A binder for the nucleoid occlusion factor SlmA from Mycobacteriales has to satisfy two kinds of chemistry at once. The site is built mainly of helices whose aliphatic and aromatic side chains favor burial, but among them lie charged and polar groups that need either water or a partner. Nothing here rests on a binding measurement, since every structure and every effect is a prediction.

The target sequence is: MKASTPARCTTGRHDHTPMSSLRQEANTQGVTSAPPADAVLDAARTEFERHGMRRANMDAIARRAGVSRRTLYRRFPTKEALFEHLIEAECLLIFGQLAVAANGQDAQGAIVECFTLAMRLITENRLAGTIIENEPELVIGLNTPSGDKAIVRASALVATSLRHSGVTMPDEAVLAVSEILVRLVGSLLTNRAGVLDITDTVAVRRYAQTYLARMVW

The starting design, a minibinder of 92 residues, is: SKKEKFAKFMMLLIFMTIENAKKNGEENFIVVMLVAALAAIVTAGLAGNAIAAGKTTIKEFVEDLVKLDPDEDDKKAIRKTYKEFLKEEKEE

Structure prediction before any mutation:
Amino acid sequence: MKASTPARCTTGRHDHTPMSSLRQEANTQGVTSAPPADAVLDAARTEFERHGMRRANMDAIARRAGVSRRTLYRRFPTKEALFEHLIEAECLLIFGQLAVAANGQDAQGAIVECFTLAMRLITENRLAGTIIENEPELVIGLNTPSGDKAIVRASALVATSLRHSGVTMPDEAVLAVSEILVRLVGSLLTNRAGVLDITDTVAVRRYAQTYLARMVW
Amino acid sequence: SKKEKFAKFMMLLIFMTIENAKKNGEENFIVVMLVAALAAIVTAGLAGNAIAAGKTTIKEFVEDLVKLDPDEDDKKAIRKTYKEFLKEEKEE
């Protein structure tokens, strides 16, 4: 009767999401009483990966998660709220992985390692891939007031971090290089055409070493 | 640790970026967030190392960030984020 339903512990995790990995590192072994896996978030990720935000279905998410519709809506009153929460979690996960990649690196090394890992995360993350592949709005989004601010803040962040990493470039140069880096990554997020194959990690690392790292001094 | 405090500040800054995009009703806020997250990556590695080594402080980083950022609205958001960070970092 109900023996076929309570398989709650058999597969709990889909594809070892980076968020789960980061939490596992922070918790150290043996102590965690609650797994970092969240059946609702896992089901939501799958649904959004398959259908995008517009086509994703809250009832399908509830069924996949093994929860009632009422339970789902109590946690996330709207599909938009669930999506926003998932995206926030995804960003934190990506951020943590790339911060680790920069550990122990000078400015040139950090550029190489962070660029390489960013390209790999972009090409391997199915949620990001679905959004990017279907969205001429990615180009349009960068030309909105929010997109303008994102480029400005990103450029200032990169410039400030380079200055504090010990580069000796004047402020004008560090800002110019930072904007180049931000715009290059943004362009590669939205359009993979070109001579660099971002799915080829060896090519990406060599590209960063040859062209990007040399811009800082 | 100082590096952990800086990571906390950087995460708060990303969160405020998300909230601003949501307030502006931007349907494409995900692009904004991906760009911001990638920039925060380089920042966490480079400036976090300098802060951990005692070469600079989070306060000095924020002051320089505000100085380098040409957008007055973005400067206000950065300052607001830093105030929120200080509230959460109660020291007695």

At the outset, the binder's second helix lies along a largely nonpolar surface that includes target F95, A150, A154 and L157. Its first helix also covers target F95, while its third meets target T160, R163 and H164. Each substitution is made in the binder and judged against the working design, the best one up to that point.

V35Y changes a valine in the second helix that rests against target A150 alone. The substitution is predicted to improve binding, and it enters the working design. The binder shifts, and the tyrosine reaches target L142, I151, A154, V182 and G186 as well as A150. The ring probably fills a nonpolar recess that valine is too short to occupy.

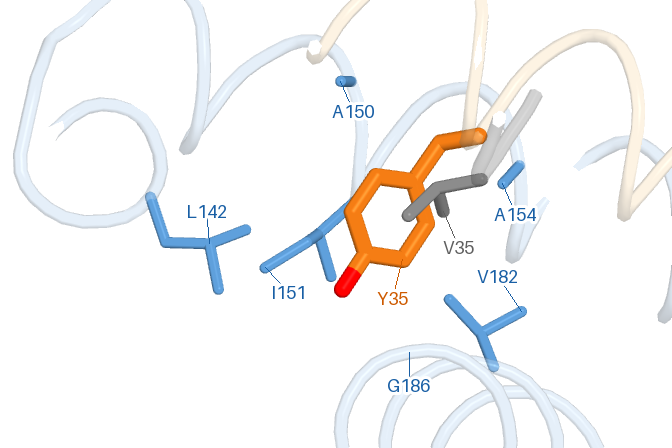
V35Y among target L142, A150, I151, A154, V182 and G186, with the old side chain gray, the new one orange and target residues blue. The close-ups each come from a single predicted structure, whose polar contacts are dashed; the description keeps to bonds found in a majority of the models.

One turn along the helix, A39Q replaces an alanine that sits against target A154 and L157. This design is predicted to impair binding, so alanine stays. In an altered pose, glutamine touches A154 but loses L157. A long side chain with an amide at its tip seems poorly suited to a close, nonpolar contact.

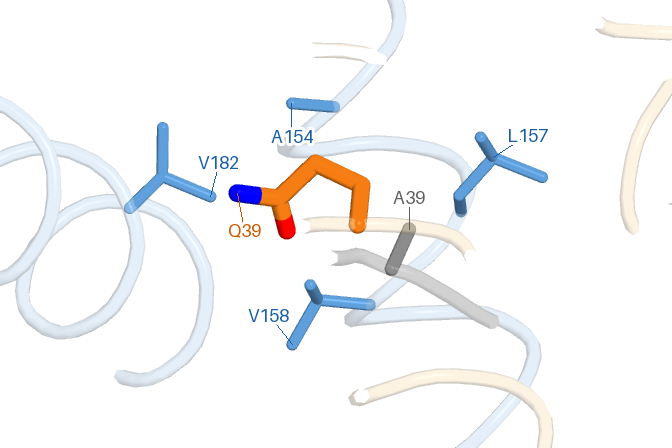
A39Q with target A154, L157, V158 and V182.

The neighboring alanine, changed in A40M, lies against the ring of target F95. Methionine is predicted to impair binding and is set aside. Despite its length, it only grazes target F95 and L157, and binder I14 loses its own contact with F95. The likely explanation is that a methyl group lets the surrounding side chains close around the ring, whereas a larger group disturbs them.

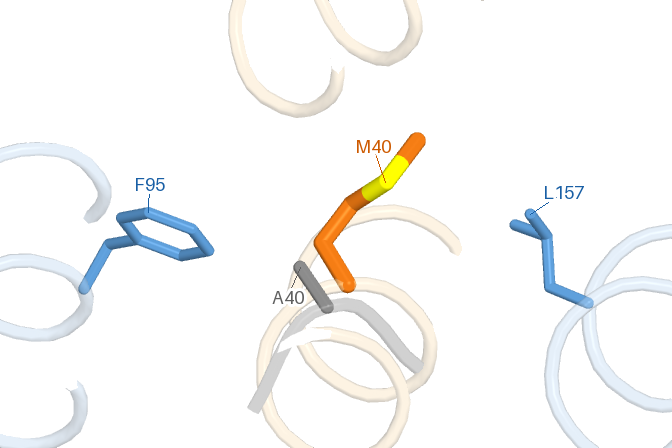
A40M beside target F95 and L157.

A47H places an imidazole farther along the second helix, where alanine touches target S161. It is predicted to impair binding severely, and the working design is unchanged. The histidine does form a hydrogen bond to S161 and meets target T160 and H164, but the binder moves and its I14 parts from target F95. Making room for the ring may cost more than the local contacts return.

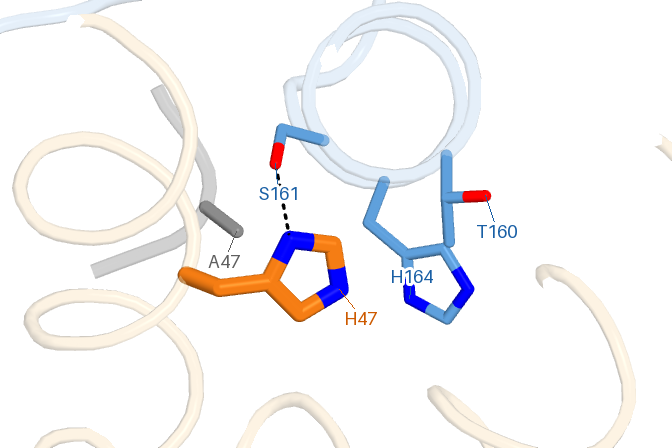
A47H with target T160, S161 and H164.

Near the beginning of the same helix, V31L lengthens a side chain that contacts target G141 in the working design. Predicted binding is about the same, and valine is retained. Leucine adds target L138 and L142 to that contact, so a wider nonpolar footprint does not by itself appear to help here.

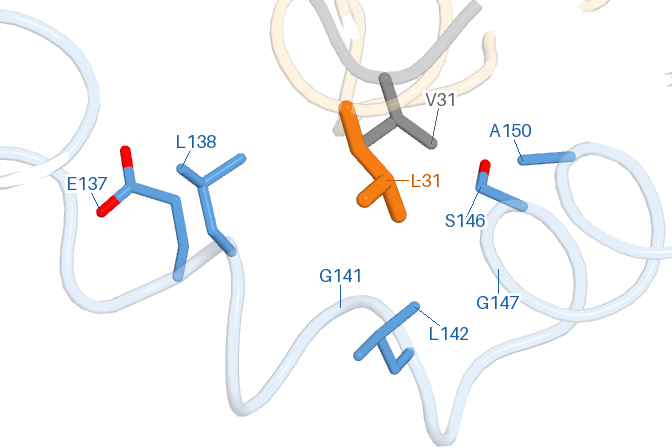
V31L near target E137, L138, G141 and L142.

L12F alters a leucine in the first helix that has no consistent partner on the target. The design is predicted to impair binding and is not carried forward. Phenylalanine settles against target M19 and R23, while binder F15 exchanges target P18 for L22. These contacts do not explain the loss.

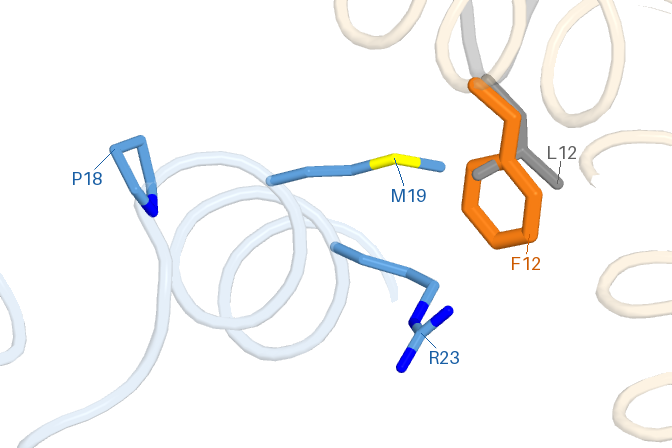
L12F with target P18, M19 and R23.

In the third helix, D64R reverses the charge of an aspartate that forms a hydrogen bond with target H164. The reversal is predicted to impair binding greatly, so aspartate remains. Arginine lies against target T160 and R163 and gains a salt bridge to target D171, but it gives up the bond to H164 and brings a positive charge close to R163. Repulsion and the lost hydrogen bond probably outweigh the new ion pair.

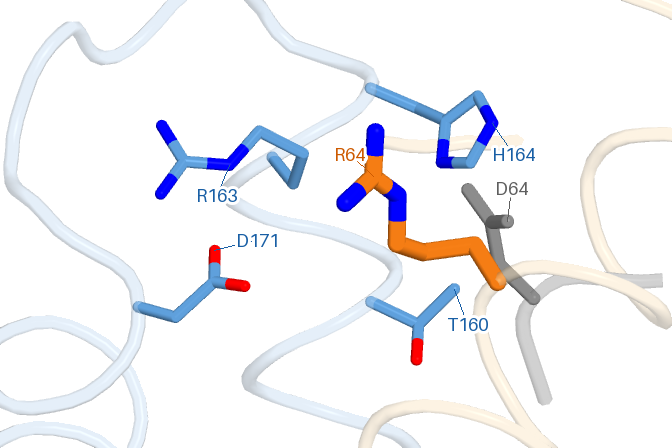
D64R among target T160, R163, H164 and D171.

Y35W enlarges the ring that contacts target L142, A150, I151, A154, V182 and G186. Tryptophan is predicted to impair binding sharply, and tyrosine keeps its place. The indole retains these neighbors except A154, and elsewhere binder I14 loses target F95. Although the local contacts change little, the recess may be too narrow to take a broad, rigid double ring without strain.

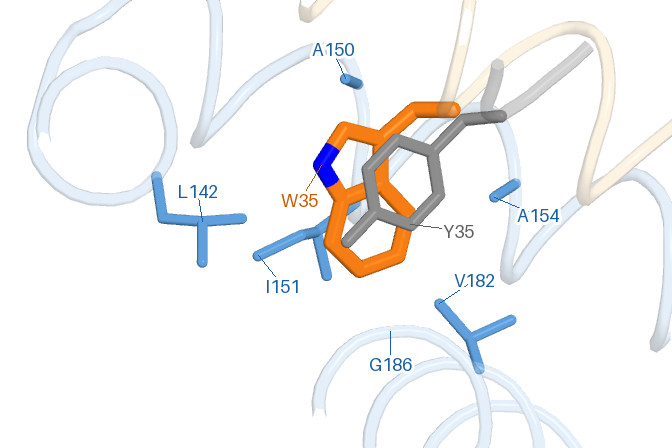
Y35W with target L142, A150, I151, A154, V182 and G186.

L65V shortens a leucine in the third helix that spans target A156, L157 and T160. This substitution is predicted to impair binding and is dropped. The pose changes, and valine keeps L157 and T160 but no longer reaches A156. Reduced coverage is a plausible cause, perhaps compounded by valine's lower preference for helices.

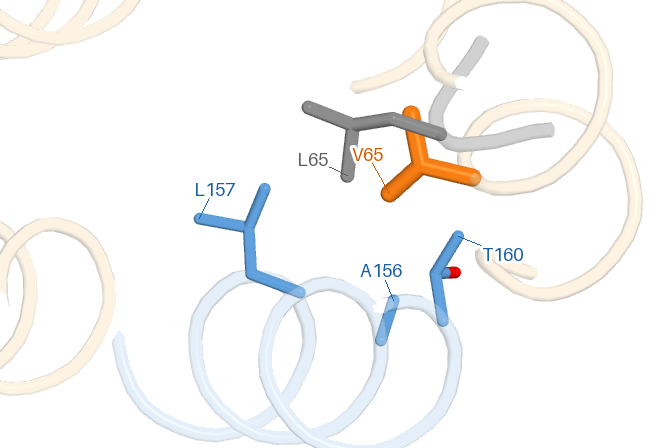
L65V beside target A156, L157 and T160.

In the loop between the first two helices, E26D takes one methylene from a glutamate that leans on target K149 and forms a salt bridge with target R153. The shorter acid is predicted to impair binding, so glutamate is kept. With the binder repositioned, aspartate makes a hydrogen bond to target S146 in place of both contacts. The charge apparently needs the longer side chain to reach its partner.

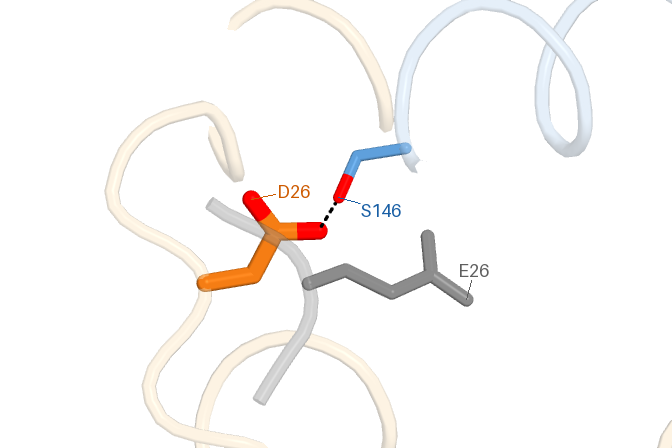
E26D near target S146, with the old binder laid onto the new pose.

D69T removes a charge from the loop after the third helix, where aspartate only brushes target R153 and A156. It is predicted to improve binding and joins V35Y in the working design. Threonine itself has just a glancing contact with A156. The binder shifts, however, bringing its M11 against target E88 and C91 and its L13 against target L157, while its K3 loses hydrogen bonds and its I14 leaves target F95. The benefit may come indirectly from this reseating, since the threonine's own contact does not account for it.

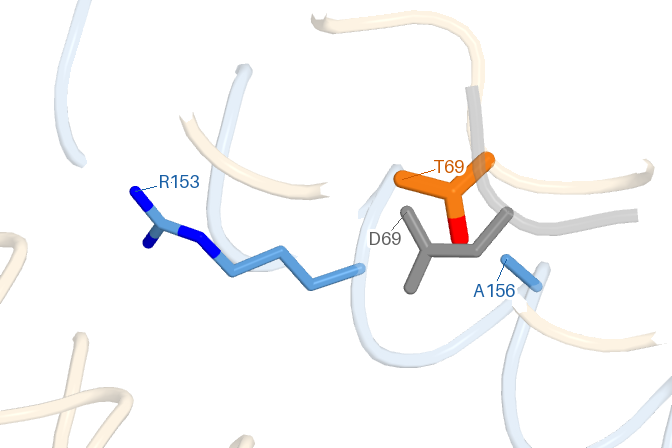
D69T with target R153 and A156.

A37F puts an aromatic ring on the second helix, at an alanine that scarcely reaches target C91. Binding is predicted to stay much as it is, and the substitution is not adopted. Phenylalanine meets target C91, I94 and L121, while binder A44 loses target F95. There seems to be room for the ring, with gains in one place perhaps offset in another.

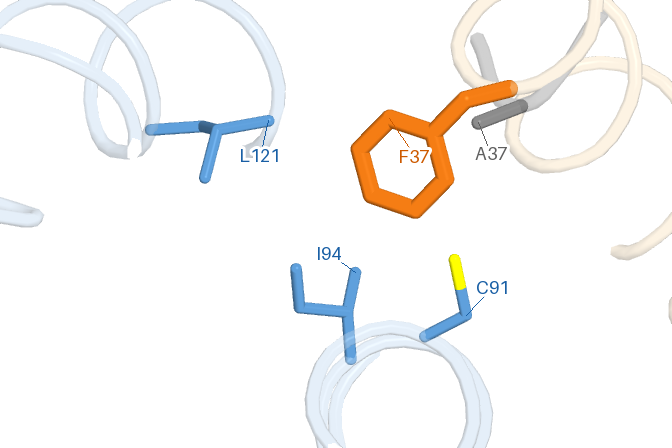
A37F among target C91, I94 and L121.

I41G removes the side chain of an isoleucine in the second helix that lies against target I94 and F95. The design is predicted to improve binding and becomes the working design. In the resulting pose, the glycine backbone forms a hydrogen bond with the backbone of target A99. Binder K3 regains its bond to target N103, binder A7 meets target V31, and binder M11 trades target E88 and C91 for A26. Glycine usually destabilizes a helix, but here the absence of a side chain probably allows the two main chains a closer approach.

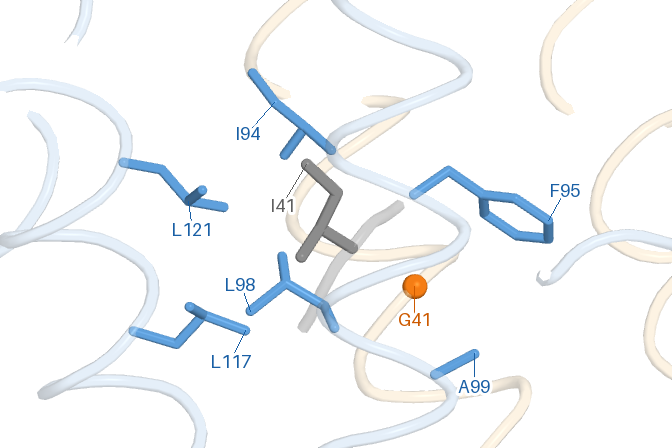
I41G with target I94, F95, L98, A99, L117 and L121.

N49Q extends an asparagine that forms hydrogen bonds to the backbone of target A102, G104 and Q105 and rests on N103 and G104. Little change in binding is predicted, so asparagine stays. Glutamine keeps the bonds to G104 and Q105 but loses A102 and N103. Either amide appears able to serve this target loop.

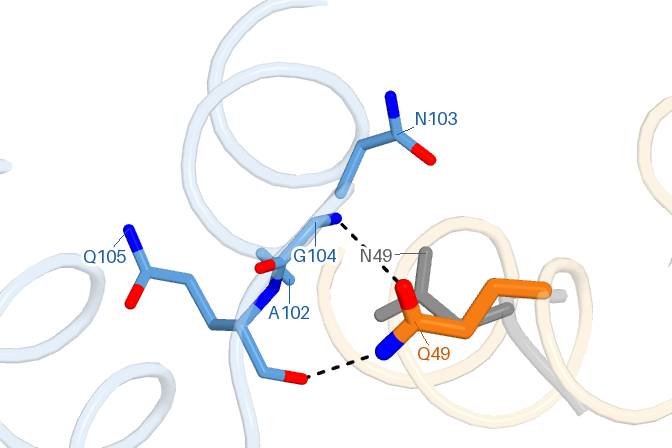
N49Q beside target A102, N103, G104 and Q105.

Y35R exchanges the tyrosine, now in contact with target A150, I151, A154 and V182, for a flexible cation. It is predicted to leave binding about level, and tyrosine is retained. Arginine lies along A150 and I151 and donates a hydrogen bond to the backbone of V182. Taken with valine and tryptophan, which were compared in earlier poses, this suggests that the recess favors reach without excessive breadth and does not require a ring.

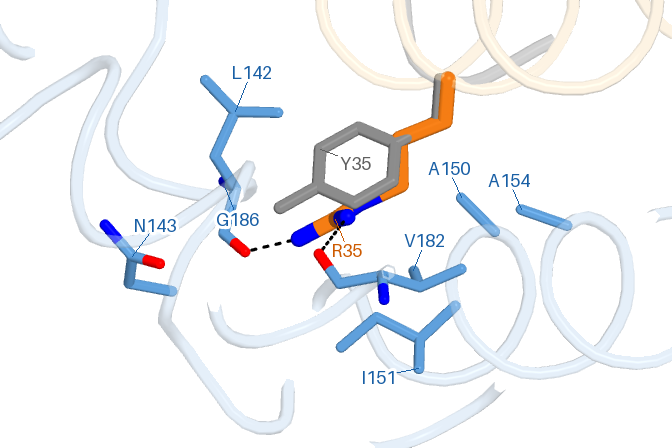
Y35R among target L142, A150, I151, A154, V182 and G186.

V31M returns to the binder valine early in the second helix, which in the present pose touches target V139. The prediction is again for essentially unchanged binding, and valine remains. Methionine keeps V139 and adds target L142. As with leucine, the extra contact brings no clear return, so the position seems tolerant of nonpolar side chains of several sizes.

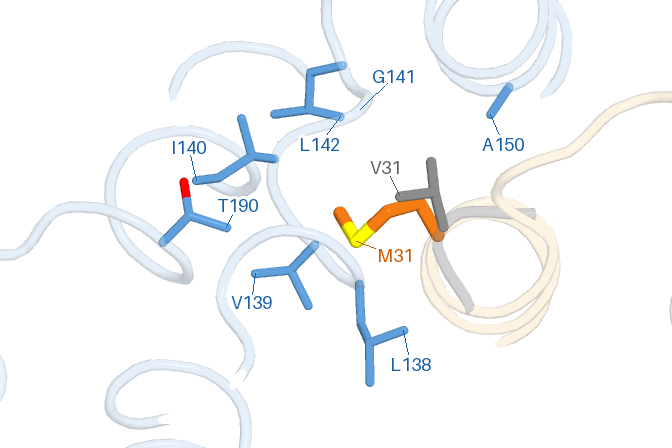
V31M near target L138, V139, G141 and L142.

E60N neutralizes a glutamate in the third helix that makes only marginal contact with target H164. This is predicted neither to improve nor to impair binding appreciably, and it is not kept. Asparagine is just as loosely associated with H164, which suggests that this charge contributes little to recognition.

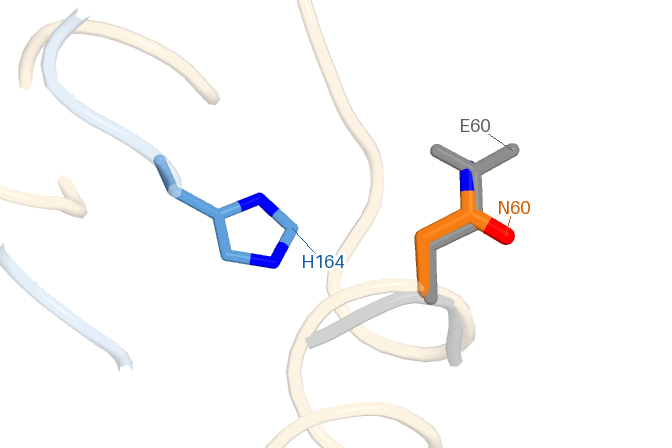
E60N beside target H164.

L13M replaces a leucine in the first helix that rests on target L157. Predicted binding hardly differs, and the working design keeps leucine. Methionine finds no lasting partner on the target. The contact may be dispensable because binder M10, A39 and L65 also cover L157.

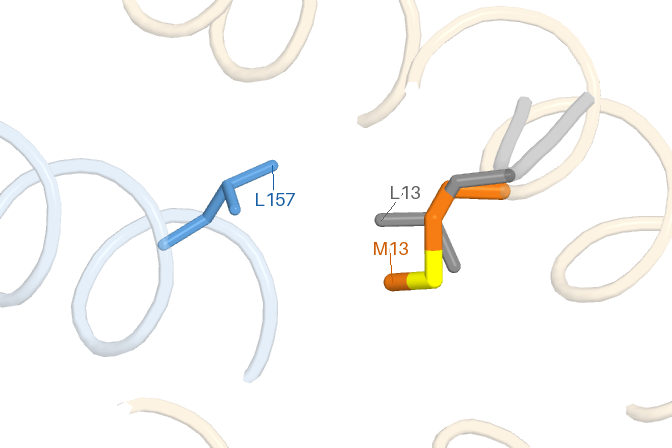
L13M beside target L157.

The best design overall is V35Y+I41G+D69T. It is predicted to improve binding greatly over the starting design, and its interface is modelled with confidence.

Its sequence is: SKKEKFAKFMMLLIFMTIENAKKNGEENFIVVMLYAALAAGVTAGLAGNAIAAGKTTIKEFVEDLVKLTPDEDDKKAIRKTYKEFLKEEKEE

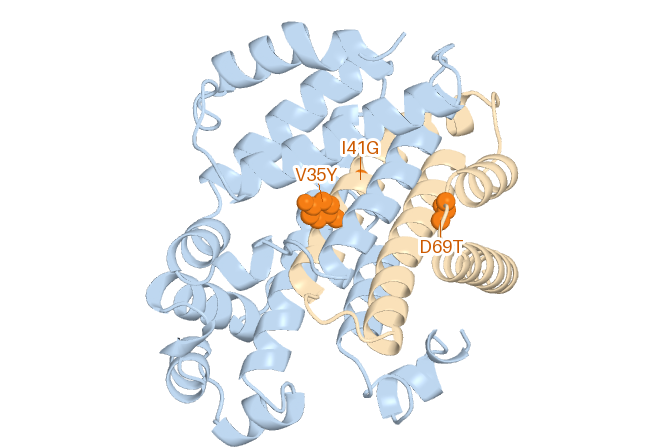
The whole final complex, with the target pale blue, the binder pale orange and the side chains that differ from the start as orange spheres.

The predictions favor a binder whose second helix fits the target closely, with bulk in selected places. Binder position 35 calls for a long side chain that reaches target I151 and V182, with tyrosine and arginine about equal. Positions 39, 40 and 47 do better with alanine than with the larger residues tried, and position 41 does better with glycine, whose backbone pairs with target A99, than with isoleucine. Around this helix, binder M10, M11 and I14 cover target F95 in the model, although no substitution tests them, and leucine at binder position 65 spans target A156, L157 and T160.

Among the polar contacts, the predictions favor glutamate at binder position 26 for target R153, aspartate at 64 for target R163 and H164, and threonine over aspartate in the loop at 69. Either amide serves at 49, and binder positions 13, 31, 37 and 60 tolerate the substitutions tried. The changes to avoid are enlarging the alanines at 39, 40 and 47, shortening the side chains at 26 and 65, and placing valine or tryptophan at 35, phenylalanine at 12 or arginine at 64. On this target, predicted binding appears to depend more on whether a side chain suits the available space and nearby charge than on how many neighbors it touches.